# Tuning a minibinder against a DUF2019 protein

The target was a DUF2019 domain-containing protein from Eubacteriales. Its binding site was a mostly helical surface with exposed aromatic side chains and several charged groups.

Target sequence: MEQVQRLIEEFITACMRLQESEEAGDYKTTNLQYDKLKKIRANLRTIGKHAFEEIIPLISNENIYVRYNAAFSIIPIEPEKARNTLNEIANSRGIIAFTSKMTLQEWDNGNLKFD

Starting 73-residue minibinder: MKLSKKARKEVEKSYKESNGITVQAFREDKNGEQTPFAFRLSSKDMPLERVIKYAERALQYLHEEELEDEEEQ

Predicted starting complex, target first:
Amino acid sequence: MEQVQRLIEEFITACMRLQESEEAGDYKTTNLQYDKLKKIRANLRTIGKHAFEEIIPLISNENIYVRYNAAFSIIPIEPEKARNTLNEIANSRGIIAFTSKMTLQEWDNGNLKFD
Amino acid sequence: MKLSKKARKEVEKSYKESNGITVQAFREDKNGEQTPFAFRLSSKDMPLERVIKYAERALQYLHEEELEDEEEQ
Repeated sequence: MEQVQRLIEEFITACMRLQESEEAGDYKTTNLQYDKLKKIRANLRTIGKHAFEEIIPLISNENIYVRYNAAFSIIPIEPEKARNTLNEIANSRGIIAFTSKMTLQEWDNGNLKFD
Repeated sequence: MKLSKKARKEVEKSYKESNGITVQAFREDKNGEQTPFAFRLSSKDMPLERVIKYAERALQYLHEEELEDEEEQ
């Protein structure tokens, strides 16, 4: 359980770094953090289904980038919760709201790619 | 809104260097200078032309938010 909690903390940290890099236009750091999120998801899946499901509560995190990335991550297992969260973010402000709008559009078009 | 020539070149560079679909968005300042944001779409393979269109949509979106904020003050 400590391994799972560490991975969830790393997930949150990576999302906050994404907020910084996206606002700075630092696409190389943005790419690195998204790769880190992919590795965290893979590690949680390796531990087990129960470990990956620990991402679900993050859709209620105080940080909007954490909420967005958690919602995106759980689309394959909790699509209704993911869609509701992405819609809420899409109705907010800033580039993350635009990103959520485009994610919903690509999802509806069958264009999303899941790891 | 259209990307400046400088902003378009930055999008093209990021597109070539990205291992995923990172779309650079831009914000236009009061001097007309477009400064970059970056955001990522996890989408199936996306051609550069579509990436450019998304960056221009993001620019327009952020511009419209700025106008709304000014009207509310």

All structures and binding outcomes here were computed, not measured. Each step was compared with the reference, the best design up to that point. Changed residues always belong to the binder, and their contact partners to the target.

## Step 1: Glu17Arg/Leu41Ser/Tyr54His/Leu62Ile

Glu17 contacted target Tyr27 and Lys28, Leu41 touched Met102, Tyr54 reached Met102 and Glu106, and Leu62 lay against Gly94 and Ile95. Introducing these changes gave a steep decline in predicted binding. No reliable complex emerged. Charge reversal beside Lys28 and lost hydrophobic cover on Met102 were both plausible causes.

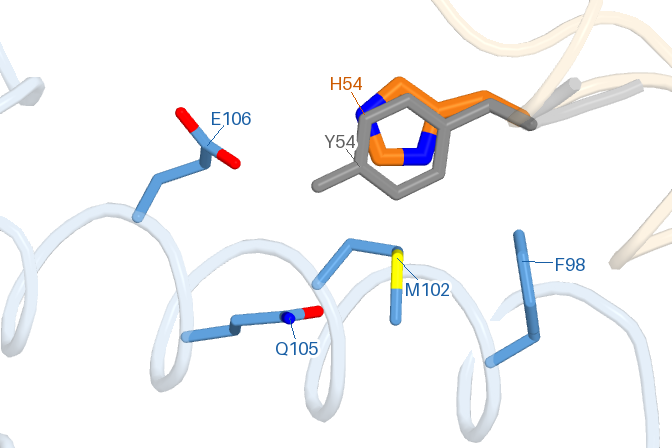
Tyr54His near Met102 and Glu106, with the old side chain gray, the new one orange and target residues blue. In every panel, a dashed line is a polar contact in that particular model; only those that persist from model to model count as bonds in the text.

## Step 2: Gln24Phe/Pro36Leu/Phe39Asp/Ser43Asp

Gln24 and Pro36 grazed the target, Phe39 sat on Ile95, Phe98 and Thr99, and Ser43 hydrogen-bonded to Glu106 and the Asn111 backbone. Checked in silico, this looked like a major downgrade. The placement became uncertain, perhaps because one carboxylate faced a hydrophobic patch and another faced Glu106.

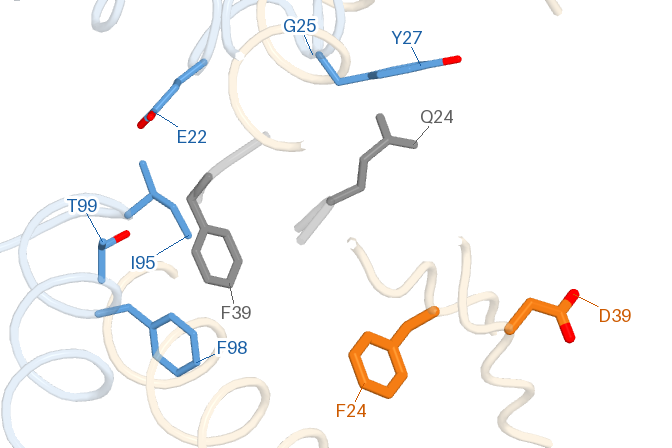
Phe39Asp and Gln24Phe overlaid on the reference pose, near Tyr27, Ile95 and Phe98.

## Step 3: Pro36Phe/Tyr54His

Pro36 brushed target residues 23–25, while Tyr54 touched Met102 and hydrogen-bonded to Glu106. The pair probably left the binder holding on far less tightly. Phe36 met Gly25 and His54 kept Met102, but the Glu106 bond vanished, as did binder Ala38's backbone bond to Glu22. Histidine may have been too short, though Phe36 could also have shifted the strand.

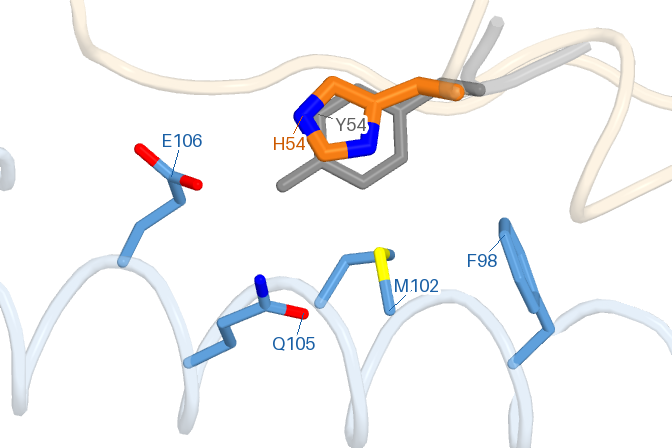
Tyr54His beside Phe98, Met102, Gln105 and Glu106.

## Step 4: Pro36Leu/Phe37Leu/Leu41Phe/Leu62Pro

Pro36 made only glancing contact, Phe37 touched Glu23 and Ile95, Leu41 met Met102, and Leu62 covered Gly94 and Ile95. Given these changes, predicted binding dropped sharply. There was no dependable pose. Proline inside the second helix was one suspect, since it interrupts backbone hydrogen bonding.

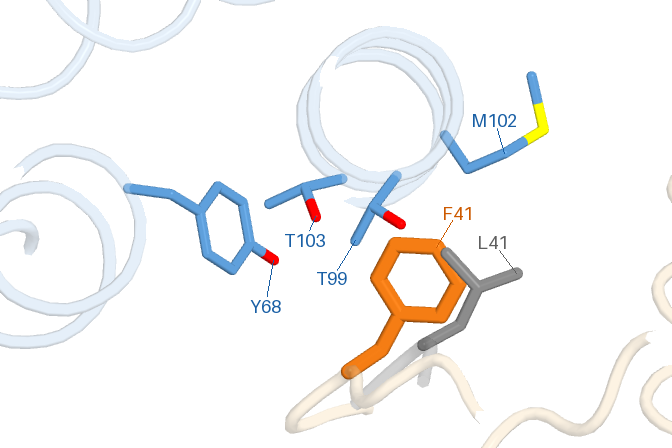
Leu41Phe near Tyr68, Thr99, Met102 and Thr103.

## Step 5: Ala38Lys/Phe39His

Ala38 lay against Gly25 and Tyr27 and made a backbone bond to Glu22, while Phe39 covered Ile95, Phe98 and Thr99. Introducing both brought a large decline in modelled binding. Lys38 retained only Tyr27, and His39 hydrogen-bonded to Thr99 but left Ile95 and Phe98. That polar contact apparently could not repay the losses.

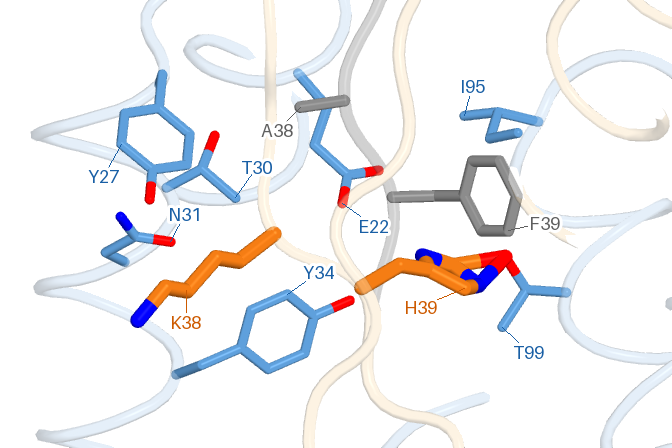
Phe39His and Ala38Lys near Glu22, Tyr27, Ile95 and Thr99.

## Step 6: Glu17Val/Asn19Pro

Glu17 hydrogen-bonded to Tyr27 and formed a salt bridge with Lys28; Asn19 had no lasting partner. In silico, this looked like a wash, so the reference stayed. Val17 still leaned on Tyr27 and Pro19 remained uninvolved, suggesting that Glu17's polar contacts were dispensable.

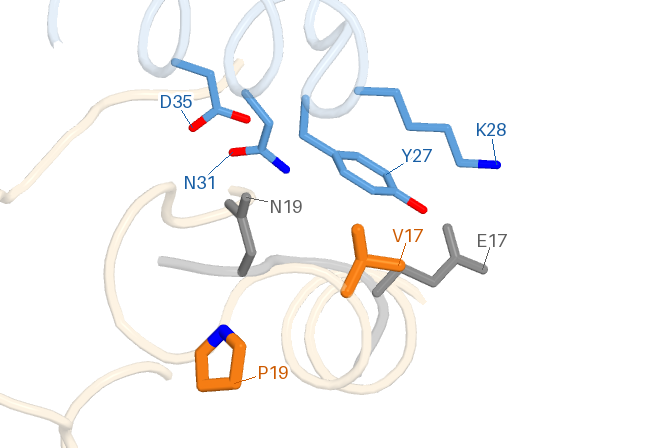
Glu17Val and Asn19Pro near Tyr27, Lys28 and Asn31.

## Step 7: Ser14Tyr/Phe39Tyr/Ala58Tyr/Glu65Gln

Ser14 touched Tyr27, Phe39 the Ile95/Phe98 patch, and Ala58 Phe98, while Glu65 paired with Arg93. These changes probably left binding much weaker. Tyr14 kept Tyr27 and Tyr58 reached Ile95 and Phe98, but Tyr39 merely skimmed Glu22 and Thr99. Gln65 hydrogen-bonded to Arg93 without the charge pairing. The added bulk may have crowded position 39 off its patch.

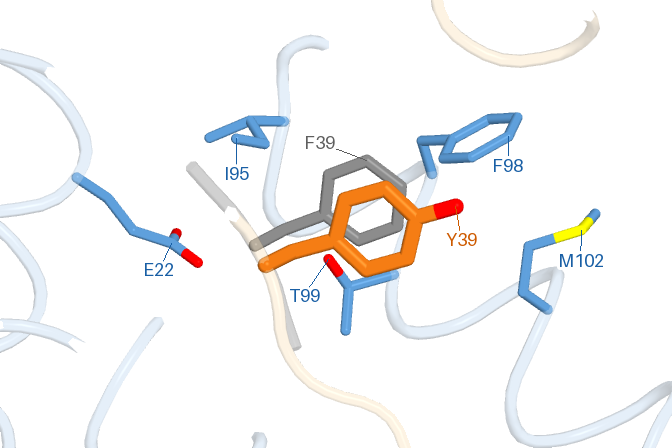
Phe39Tyr among Glu22, Ile95, Phe98 and Thr99.

## Step 8: Phe37Asp/Glu68Asp

Phe37 rested on Glu23 and Ile95, and Glu68 just reached Arg93. With this pair, computed binding fell heavily. No convincing arrangement remained. Aspartate at 37 would plausibly both uncover Ile95 and repel Glu23.

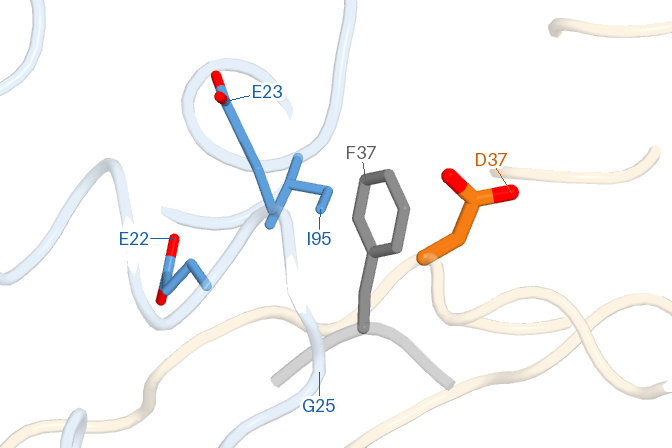
Phe37Asp near Glu22, Glu23 and Ile95.

## Step 9: Glu68Asp/Asp69Trp

Glu68 grazed Arg93, whereas Asp69 formed a salt bridge with it. Introducing these gave a large decline in expected binding. The complex could not be placed reliably. Losing the salt bridge may have mattered, but Glu68Asp, shared with step 8, could not be cleared.

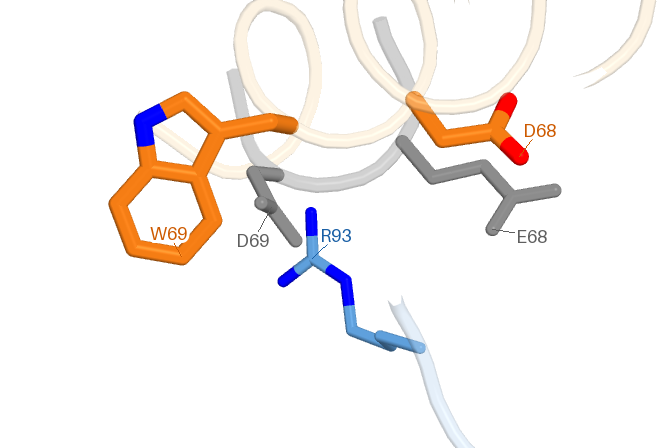
Asp69Trp and Glu68Asp beside Arg93.

## Step 10: Ser14Ala/Tyr54Phe

Ser14 touched Tyr27; Tyr54 contacted Met102 and hydrogen-bonded to Glu106. Checked in silico, this looked like a severe downgrade. No trustworthy pose survived the removal of the hydroxyls. Together with the His54 variants, this suggested that Tyr54's bond to Glu106 mattered, although that position was never changed alone.

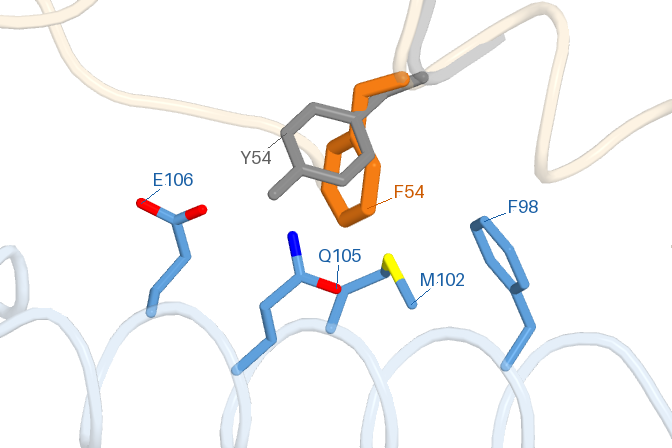
Tyr54Phe overlaid on the reference pose, near Met102 and Glu106.

## Step 11: Phe39Tyr/Glu65Phe

Phe39 covered Ile95, Phe98 and Thr99, and Glu65 engaged Arg93 and the Gly94 backbone. The binder probably bound far less tightly after these changes. Its position was unresolved. Tyr39 may have brought a hydroxyl into an unsuitable spot, while Phe65 could form neither of glutamate's polar interactions.

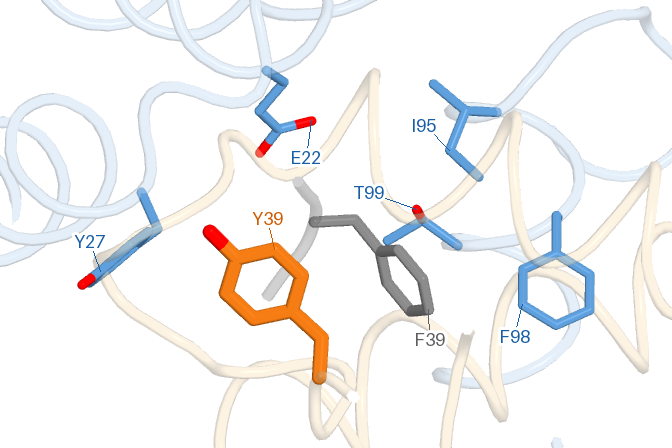
Phe39Tyr overlaid on the reference pose, near Ile95, Phe98 and Thr99.

## Step 12: Ser43Asn/Tyr61Phe

Ser43 hydrogen-bonded to Glu106 and the Asn111 backbone, and Tyr61 touched Phe98. Given this pair, predicted binding rose, and the variant became the reference. Asn43 kept the Glu106 bond, while Phe61 nestled against Ala97, Phe98 and Lys101. Dropping the hydroxyl may have let the ring settle closer, though either change could have driven the gain.

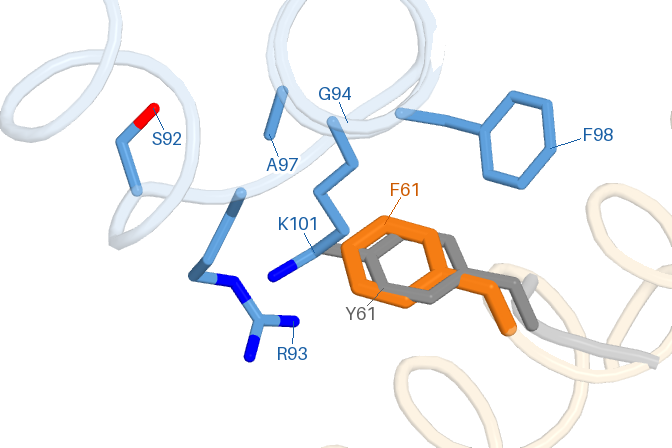
Tyr61Phe beside Ala97, Phe98 and Lys101.

## Step 13: Thr22Val/Phe61Gln

Thr22 contacted Thr30 and Tyr34 and hydrogen-bonded to Asn31 and the Tyr27 backbone; Phe61 covered Ala97, Phe98 and Lys101. Introducing both produced a steep decline in modelled binding. No clear pose remained. Losing the ring against Phe98 or the threonine's hydrogen bonds could have explained it.

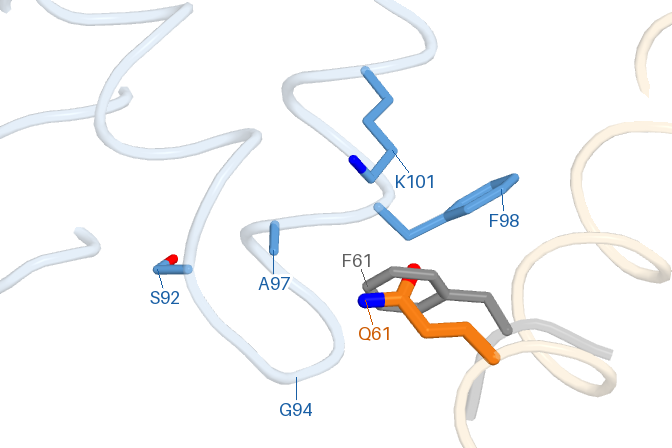
Phe61Gln overlaid on the reference pose, near Ala97, Phe98 and Lys101.

## Step 14: Thr22Tyr/Pro36Ala/Phe37Met/Glu65Leu

Thr22 sat among Tyr27, Thr30, Asn31 and Tyr34, and Pro36 skimmed residues 23–25. Phe37 touched Ile95, and Glu65 met Arg93 and Gly94. In silico, this looked like a big downgrade. Without a credible complex the cause stayed open, but tyrosine may have been too large for position 22.

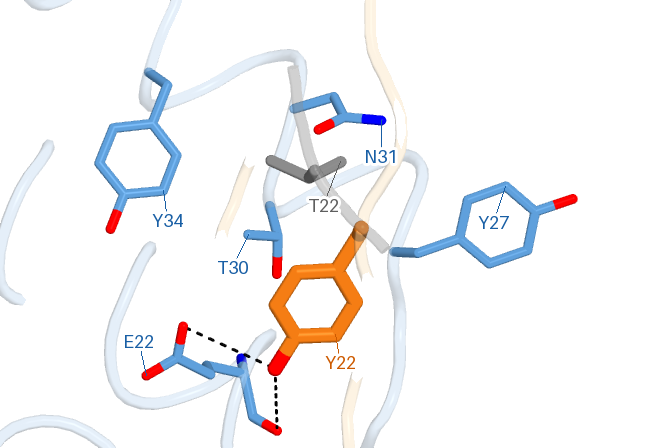
Thr22Tyr among Tyr27, Thr30, Asn31 and Tyr34.

## Step 15: Ile21Asn/Thr22Val

Ile21 scarcely reached Asn31, while Thr22 hydrogen-bonded to it and to the Tyr27 backbone. This pair probably left the binder binding more tightly, and it became the reference. Asn21 now hydrogen-bonded to Asn31, and Val22 fitted against Tyr27, Thr30 and Asn31. The polar role seemed to have moved next door. Step 13 had therefore likely suffered from Gln61, or from lacking Asn21.

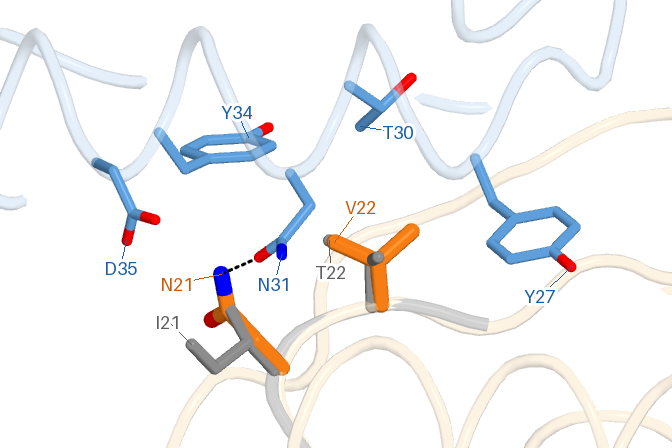
Thr22Val and Ile21Asn near Tyr27, Thr30 and Asn31.

## Step 16: Ser14Thr/Ser18Thr/Arg40Phe/Lys44Pro

Ser14 touched Tyr27, Ser18 touched Asn31, and Lys44 had no steady partner. Arg40 lay on Tyr34 and Phe72, close to the target's own Arg41. With these changes, computed binding rose, making this the reference. Phe40 joined Tyr34, Tyr68 and Phe72, both threonines touched Tyr27, and Pro44 stayed clear. Aromatic packing and relief of charge repulsion offered a likely explanation, though no change was isolated.

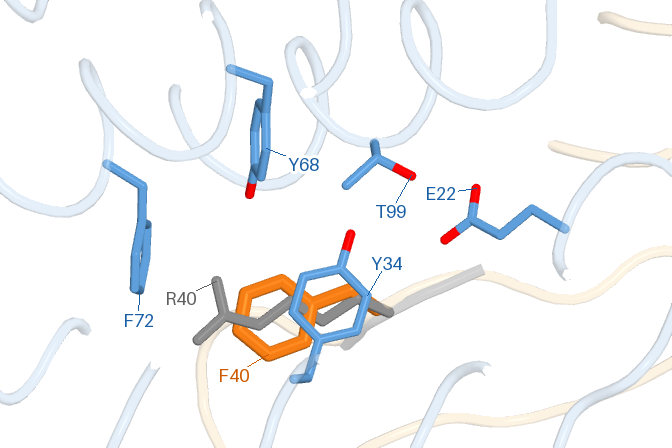
Arg40Phe beside Tyr34, Tyr68 and Phe72.

## Step 17: Val22Trp/Leu62Glu

Val22 fitted against Tyr27, Thr30 and Asn31, and Leu62 touched Ile95. Introducing these gave a large decline in predicted binding. Trp22 only brushed Asn31, Glu62 lost Ile95, and binder Asn21 lost its hydrogen bond. Tryptophan was probably too bulky, and glutamate a poor partner for isoleucine.

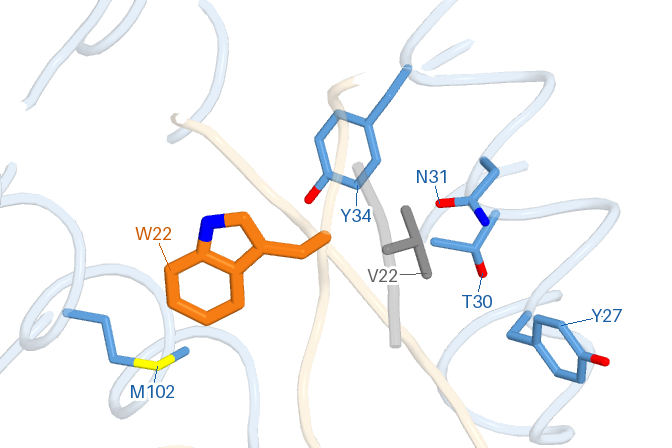
Val22Trp near Tyr27, Thr30, Asn31 and Tyr34.

## What this target wants

The best design came from step 16 and carried the changes of steps 12, 15 and 16. It was predicted to bind far better than the start, with a confidently modelled interface.

Final sequence: MKLSKKARKEVEKTYKETNGNVVQAFREDKNGEQTPFAFFLSNPDMPLERVIKYAERALQFLHEEELEDEEEQ

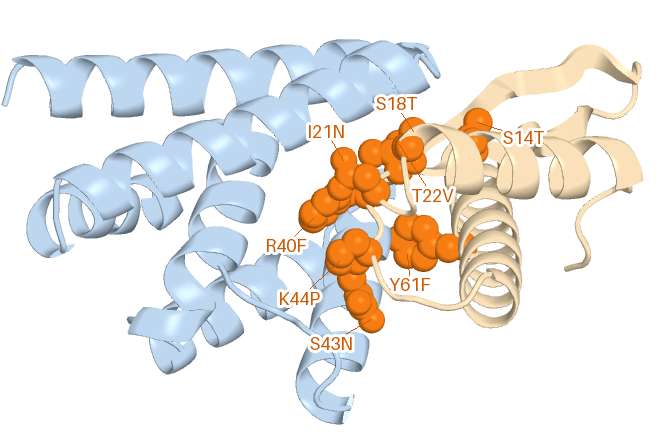
The final complex, with the target pale blue, the binder pale orange and side chains differing from the start as orange spheres.

The predictions favored a hydrophobic center, with binder Phe37, Phe39, Phe61 and Leu62 covering the target's Ile95/Phe98 patch and Phe40 meeting target Tyr34, Tyr68 and Phe72. Beside target Tyr27 and Asn31, they favored compact binder side chains at 14, 18 and 22, with Asn21 supplying a hydrogen bond.

Around that center, the preferred design had binder Asn43, Arg50 and Tyr54 engaging target Glu106, and acidic residues at 65, 68 and 69 facing target Arg93.

The models disfavored variants with charged or polar replacements on the hydrophobic patch, large rings at 22, or no tyrosine at 54. Since changes always came in groups, these preferences remain inferences.